Recognition of the sulfopyruvate decarboxylase alpha subunit by a minibinder

The surface covered by the binder on this bacterial sulfopyruvate decarboxylase alpha subunit comprised a helix with both nonpolar and polar side chains, neighbouring loops, the C-terminal tail and a second helical stretch bearing a glutamate. The binder, a 77-residue miniprotein, lay against it mainly through its first helix.

Target sequence: MIDGDEFVQSLQAMGVNFFTGVPDSILGGIIAELMNRGLYIPAVREDEAVGMAAGAYMAGKMPAVLMQNSGLGTSLNTLISLNMIYRQPCILIVSWRGYGGKDAPEHLIMGQVLPQFLDTMTIPHRTLSEKTAKEDFAWVADVYHNRRIPVALLITKGVVKGLHP

Starting binder sequence: SDREERIRRRNDYILRLMILRQELKDKLEVLRLATDPDSPFSSLFTPSDIENLIKEIVKIAKEIVKTAKLLAEHDRQ

In silico complex, binder last:
């Protein structure tokens, strides 16, 4: 499993200096490390977090937004505007609830359609693998810096170390 | 240092509460929709699914109370 400290260092190494989102258990180890560094700005809703990221980008920052996959639905209108109208990149760190068809019933539908949903929004995406993590982060940085569009890194359960008991 | 470790432990309790409270809010909304006969969402849930959802809600609520007590105890040291 990737340690939360390693994950945050990888984001900072590509230039990320603004972190917001809505708390999620799959992302807990990342959020804990961000909080310990004084870097985490929690939002009430995912569309608010995307809006704050847009503001941060306009202020010269490199934003990342942490959310669960259902938050993409909440943020749909804002994300379309960022990608299509204003061309404002941000890094979306998205927990993939319902991956592999195992989760509570409310997560199964969104879990099944997550890649197609991102494709419809024209958001490039990659699922983080511990085996290829360096390449996955390098790819995210390349899309962000060179294509200047929103890019999603998808996190499945068990890839990033969670909160300790 | 010991001070840094205490701050990290406090942050862990706070984050745990934030996650649990978000999960509780989400599960309660699912229960509301699943038990609304006018909602098309209700057809996705069997009576067994409802029982499991309620069990999960109770478990989350208990963990919130437990975690809040641990944070209060930590803050008194």
């Amino acid at each position: 499993m990737i340690d939360g400290d390693e994950f945050v260092q990888s984001l900072q190494a590509m230039g990320v200096n603004f972190f917001t989102g809505v708390p999620d258990s799959i992302l807990g180890g990342i959020i804990a490390e961000l909080m310990n560094r004084g870097l985490y700005i929690p939002a009430v809703r995912e569309d608010e977090a995307v809006g704050m990221a847009a503001g941060a980008y306009m202020a010269g920052k490199m934003p990342a937004v942490l959310m669960q996959n259902s938050g993409l639905g909440t943020s749909l209108n804002t994300l379309i505007s960022l990608n299509m109208i204003y061309r404002q990149p941000c890094i979306l760190i998205v927990s993939w609830r319902g991956y592999g068809g195992k989760d509570a019933p409310e997560h199964l539908i969104m879990g099944q359609v997550l890649p197609q949903f991102l494709d419809t929004m024209t958001i490039p995406h990659r699922t983080l693998s511990e085996k290829t993590a360096k390449e996955d982060f390098a790819w995210v940085a390349d899309v962000y810096h060179n294509r200047r569009i929103p890019v999603a890194l998808l996190i499945t359960k068990g890839v990033v170390k969670g909160l300790h008991p | 240092s010991d001070r840094e470790e205490r701050i990290r432990r406090r942050n862990d309790y706070i984050l745990r509460l934030m996650i649990l409270r978000q999960e509780l809010k989400d599960k309660l909304e699912v229960l509301r929709l699943a038990t609304d006969p006018d909602s098309p969402f209700s057809s996705l849930f069997t009576p067994s699914d409802i029982e499991n959802l309620i069990k999960e809600i109770v478990k989350i609520a208990k963990e919130i109370v437990k975690t809040a007590k641990l944070l209060a105890e930590h803050d008194r040291q």

At the outset, binder Ile14, Leu15, Met18 and Ile19 covered a largely nonpolar patch that included target Pro23, Ile31, Met35 and Pro42. Binder Asn11 hydrogen-bonded to target Asn36, and binder Lys27 formed a salt bridge with target Glu106. All structures and binding effects here were computed, not measured, and reflect how a predictive model judged each interface. Each candidate was made by mutating the running best, initially the starting binder, and was compared with it.

1. The combination I14W, L15M, I19L and E23L was predicted to impair binding severely. The candidate could not be placed reliably on the target. Binder Ile14 had rested on target Met35, Leu15 on Ile31, Ala32, Met35 and Leu163, and Ile19 on Pro23, Asp24 and Ser25. All three stayed hydrophobic, so side-chain shape may have mattered, although the loss of the peripheral Glu23 could also have contributed.

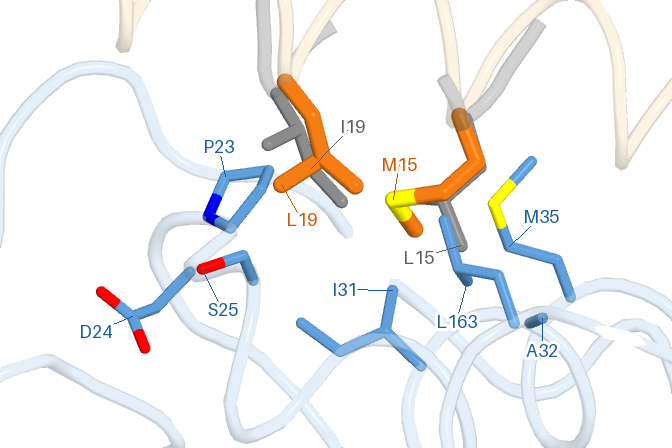
Binder mutations L15M and I19L near target Pro23, Ile31, Met35 and Leu163, with old side chains in gray, new ones in orange and target residues in blue. These views use one predicted model apiece and draw its polar contacts as dashes; only those that persist from model to model count as bonds in the text.

2. With N11I, E23K, D26S and D49N, the candidate ranked far worse, and its binding mode was uncertain. Binder Asn11 had lain against target Met35 while hydrogen-bonding to Asn36, a bond that an isoleucine side chain cannot make. The other mutations removed three acidic groups at the margins of the site. Either change might have been costly, and the starting binder was retained.

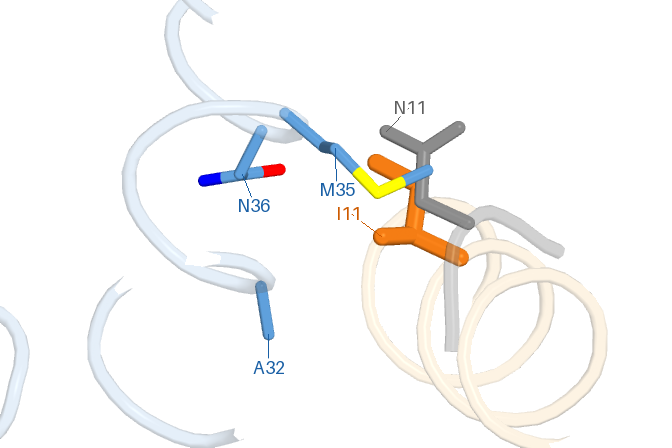
Binder mutation N11I beside target Ala32, Met35 and Asn36.

3. The single mutation D12Y was predicted to boost binding greatly. Binder Asp12, in the first helix, had only grazed target Ala32 and Leu163, whereas tyrosine settled against Leu163, His164 and Pro165 in the target's tail. An aromatic ring offers a broad face to leucine and proline, and probably covered this surface better than a short, charged carboxylate could. This candidate became the running best.

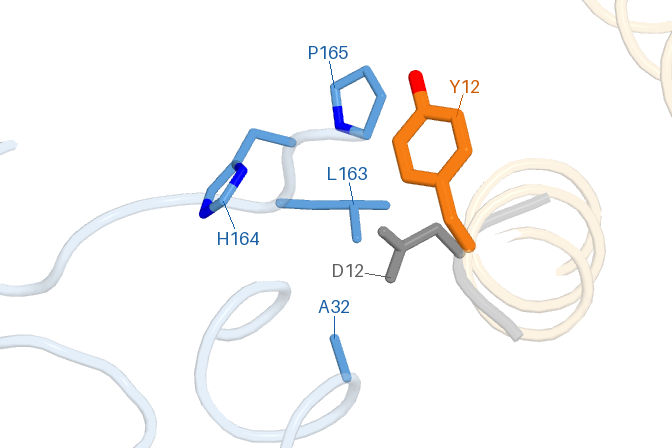
Binder mutation D12Y with target Ala32, Leu163, His164 and Pro165.

4. F45L left predicted binding essentially unchanged. In the loop between the binder's helices, leucine leaned on target Pro105 just as phenylalanine had. The contact apparently did not require an aromatic ring, and the running best kept Phe45.

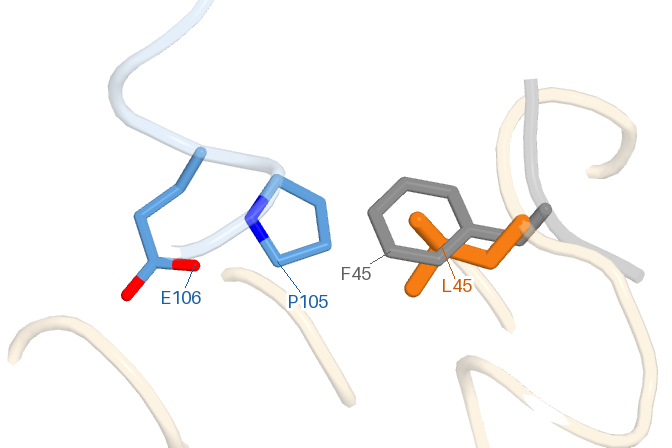
Binder mutation F45L next to target Pro105 and Glu106.

5. The candidate carrying L44Y ranked about level with the running best. Both leucine and tyrosine at this binder loop position met target Ile109. The larger ring and its hydroxyl found no additional partner, which may explain the lack of benefit, and the mutation was not adopted.

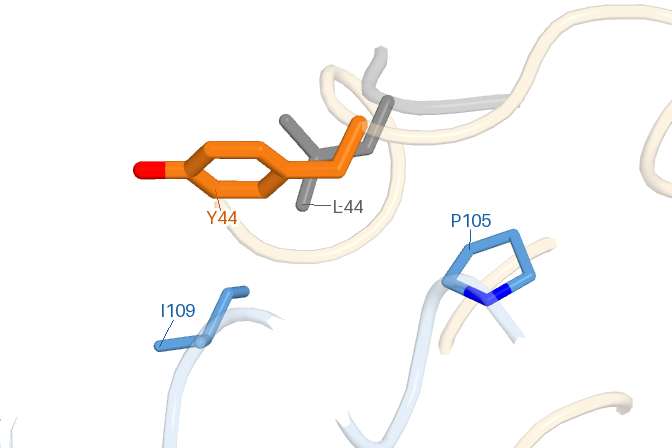
Binder mutation L44Y near target Pro105 and Ile109.

6. R9Y was expected to reduce affinity. Binder Arg9, early in the first helix, had only brushed target Pro165, and tyrosine made fuller contact with it. The contacts therefore did not explain the decline. Arg9 stayed, and the case showed that adding a ring beside the target's tail was not in itself sufficient.

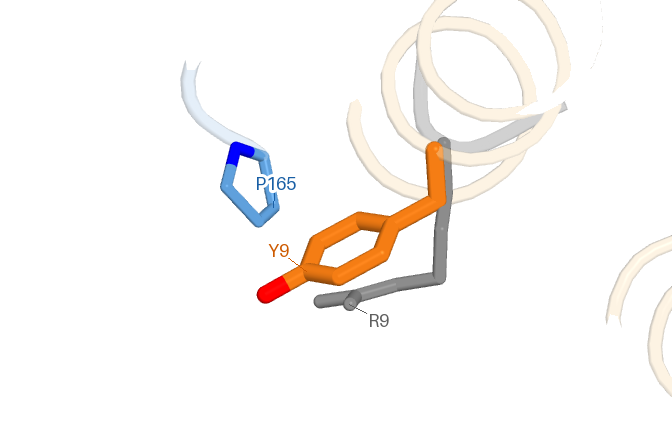
Binder mutation R9Y beside target Pro165.

7. On introduction of Y12A, L15F, Q22I and L53F, the modelled interface deteriorated sharply. No dependable arrangement of the two chains emerged. Alanine removed the binder ring that had covered the target's tail, while phenylalanine put extra bulk at the centre of the site. Binder Gln22 had adjoined target Val22, and Leu53 had been at the fringe near target Glu106. Losing Tyr12 was a plausible cause, but could not be separated from the other mutations.

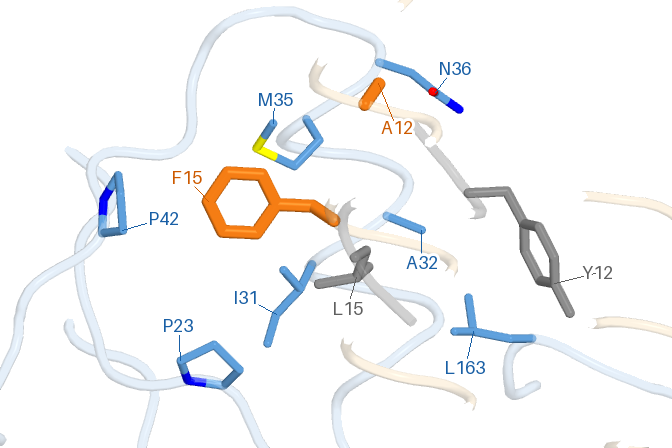
Binder mutations L15F and Y12A with target Pro23, Ile31, Met35 and Leu163.

8. F45Y made no appreciable difference to expected affinity. Tyrosine gave up the contact that binder Phe45 had made with target Pro105 and only skimmed Glu106. Together with the leucine variant, this suggested that position 45 contributed little that depended on one particular side chain. The running best was unchanged.

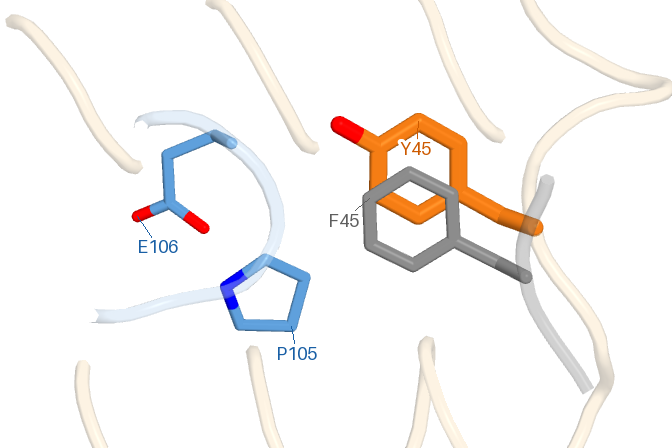
Binder mutation F45Y near target Pro105 and Glu106.

9. The charge reversal K27E was predicted to diminish binding. Binder Lys27 had paired with target Glu106; the mutation instead brought two carboxylates close together, and the binder shifted on the target. Repulsion in place of a salt bridge was the likely explanation, and lysine was kept.

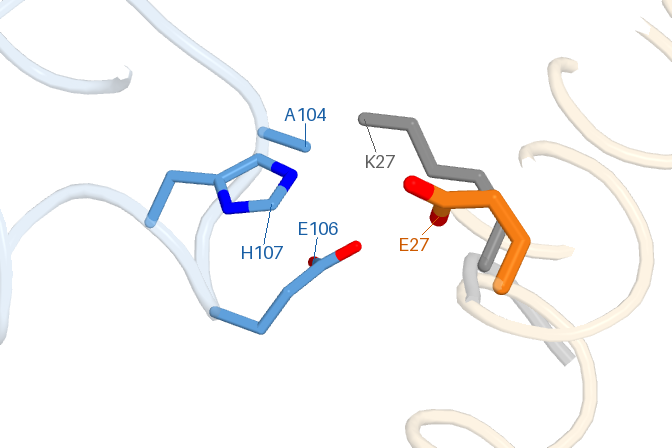
Binder mutation K27E facing target Ala104, Glu106 and His107.

10. A candidate combining R8H, N11T, I14L and E23S ranked much worse. Locally, much was preserved: binder His8 still met target Asn36, Leu14 still met Met35, and Thr11 kept the hydrogen bond to Asn36 while also reaching Ala32. Ser23 had no lasting partner. Elsewhere, binder Leu15 gained target Gly28, but Met18 lost target Pro42 and Phe45 lost Pro105. These distant losses hinted at a less favorable seating of the binder, though they did not clearly account for so large a decline.

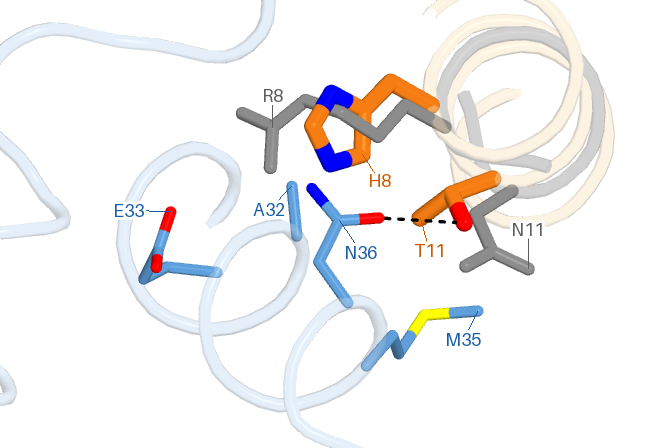
Binder mutations N11T and R8H along target Ala32, Glu33, Met35 and Asn36.

11. Together, Y12I, I14W, L15F and K27R were expected to reduce affinity drastically. The binder adopted a different orientation. Its Ile12 lay on target Met35 and Asn36, away from the tail, and Trp14 had no stable contact. Phe15 kept target Ile31, Ala32 and Met35 but exchanged Leu163 for Pro23. Arg27, no longer paired with target Glu106, sat near the like-charged target Arg97 and Lys157. That mismatch may have been a consequence of the reorientation, so it said little about arginine itself.

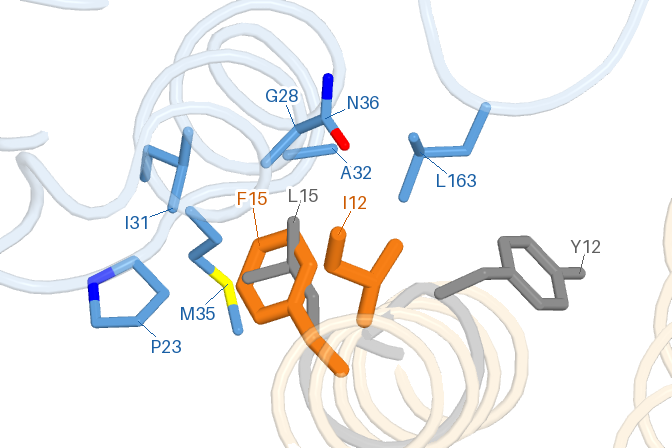
Binder mutations L15F and Y12I with target Pro23, Ala32, Met35, Asn36 and Leu163.

12. The set Y12L, L15Y, D26S and L53F was predicted to impair binding heavily, and left the binder's position unresolved. Once again the ring at binder position 12 was removed while a ring was introduced at the closely surrounded position 15. D26S also removed the carboxylate that, in the running best, hydrogen-bonded to target Gln68. No one mutation could be blamed, and none was carried forward.

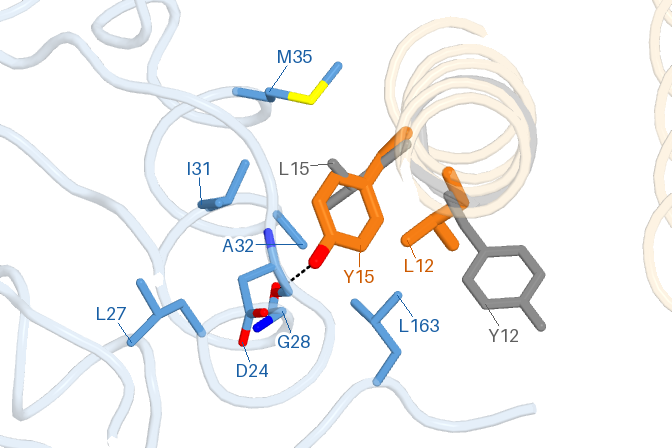
Binder mutations L15Y and Y12L near target Gly28, Ile31, Ala32, Met35 and Leu163.

13. With I7R, R16K, I54K and A61K, the modelled interface improved. Binder Lys16 lay against target Leu163, which Arg16 had only grazed in the running best. Positions 7, 54 and 61 had no persistent target contact before or after, but the unmutated binder Arg8 gained a salt bridge to target Glu33. The new ion pair, the fit of lysine's aliphatic stem and the added positive charge might each have helped. All four mutations entered the running best.

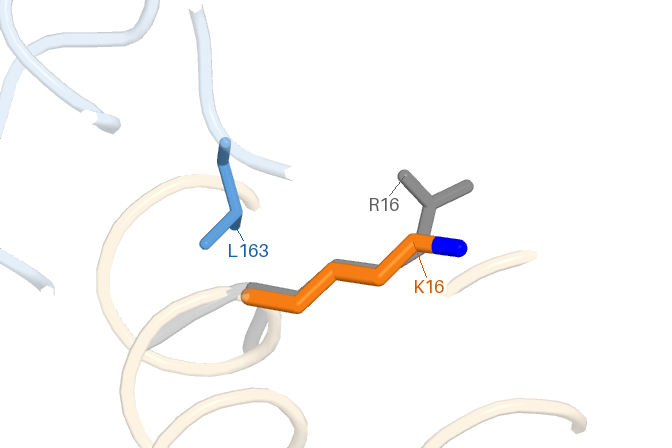
Binder mutation R16K beside target Leu163.

14. L15T, I19K, E23Q and D49G were jointly predicted to diminish binding by a wide margin. The complex no longer had a well-defined geometry. Threonine shortened the binder side chain that had spanned target Gly28, Ile31, Ala32, Met35 and Leu163, and lysine introduced a charge where Ile19 had fitted against target Pro23, Asp24 and Ser25. Glycine also removed the side chain of binder Asp49, which by then rested on target Pro105. Disruption of the nonpolar centre was a reasonable but unproven explanation.

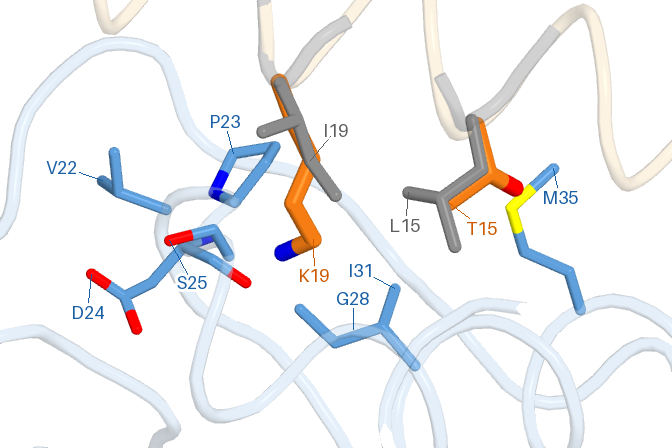
Binder mutations I19K and L15T, overlaid on the earlier design's pose, with target Pro23, Asp24, Ser25, Ile31 and Met35.

15. After K69A, the candidate ranked essentially the same. Neither lysine nor alanine at this position in the binder's second helix engaged the target, consistent with the neutral result. The mutation was not retained.

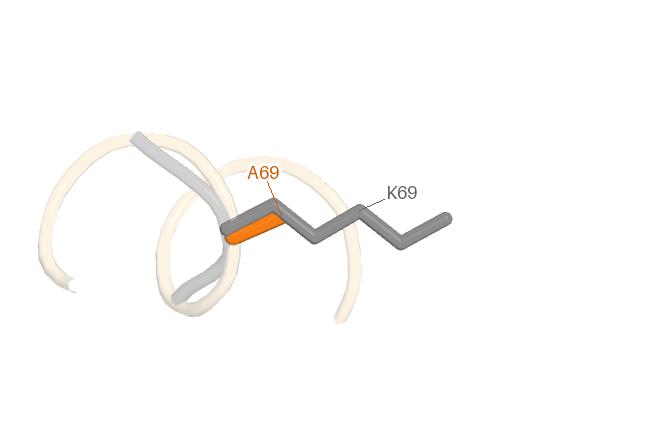
Binder mutation K69A, with no target residue close enough to be drawn.

The best design overall was candidate 13, which carried I7R, D12Y, R16K, I54K and A61K. It ranked far better than the starting binder, and its interface was predicted with confidence.

Final binder sequence: SDREERRRRRNYYILKLMILRQELKDKLEVLRLATDPDSPFSSLFTPSDIENLKKEIVKIKKEIVKTAKLLAEHDRQ

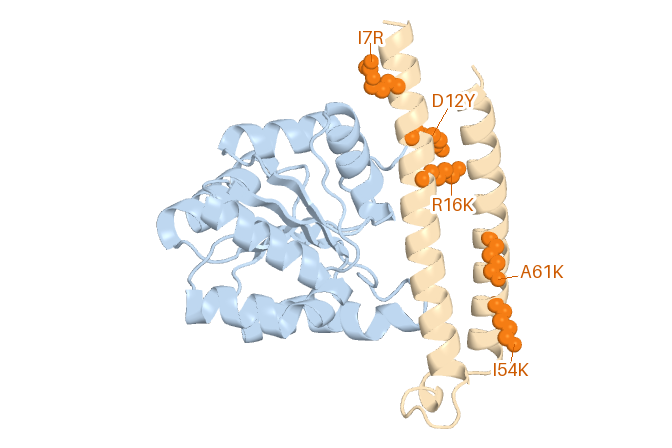
The final complex, with the target in pale blue, the binder in pale orange and side chains that differ from the start as orange spheres.

The predictions favored a binder whose first helix laid Ile14, Leu15, Met18 and Ile19 across the target's nonpolar patch and presented an aromatic ring, Tyr12, to target Leu163, His164 and Pro165. Around this centre they favored complementary polar groups: binder Lys27 opposite target Glu106, Arg8 opposite Glu33, and Asn11 and Asp26 as hydrogen-bond partners for target Asn36 and Gln68. Binder Lys16 suited target Leu163, and loop positions 44 and 45 tolerated both leucine and tyrosine.

The single mutations argued against an acid at binder position 27 or a tyrosine at position 9. Every candidate that replaced Tyr12 or altered Asn11, Ile14, Leu15 or Ile19 also ranked far worse, but each carried several mutations, so the predictions favored preserving this group as a whole without establishing the need for every member.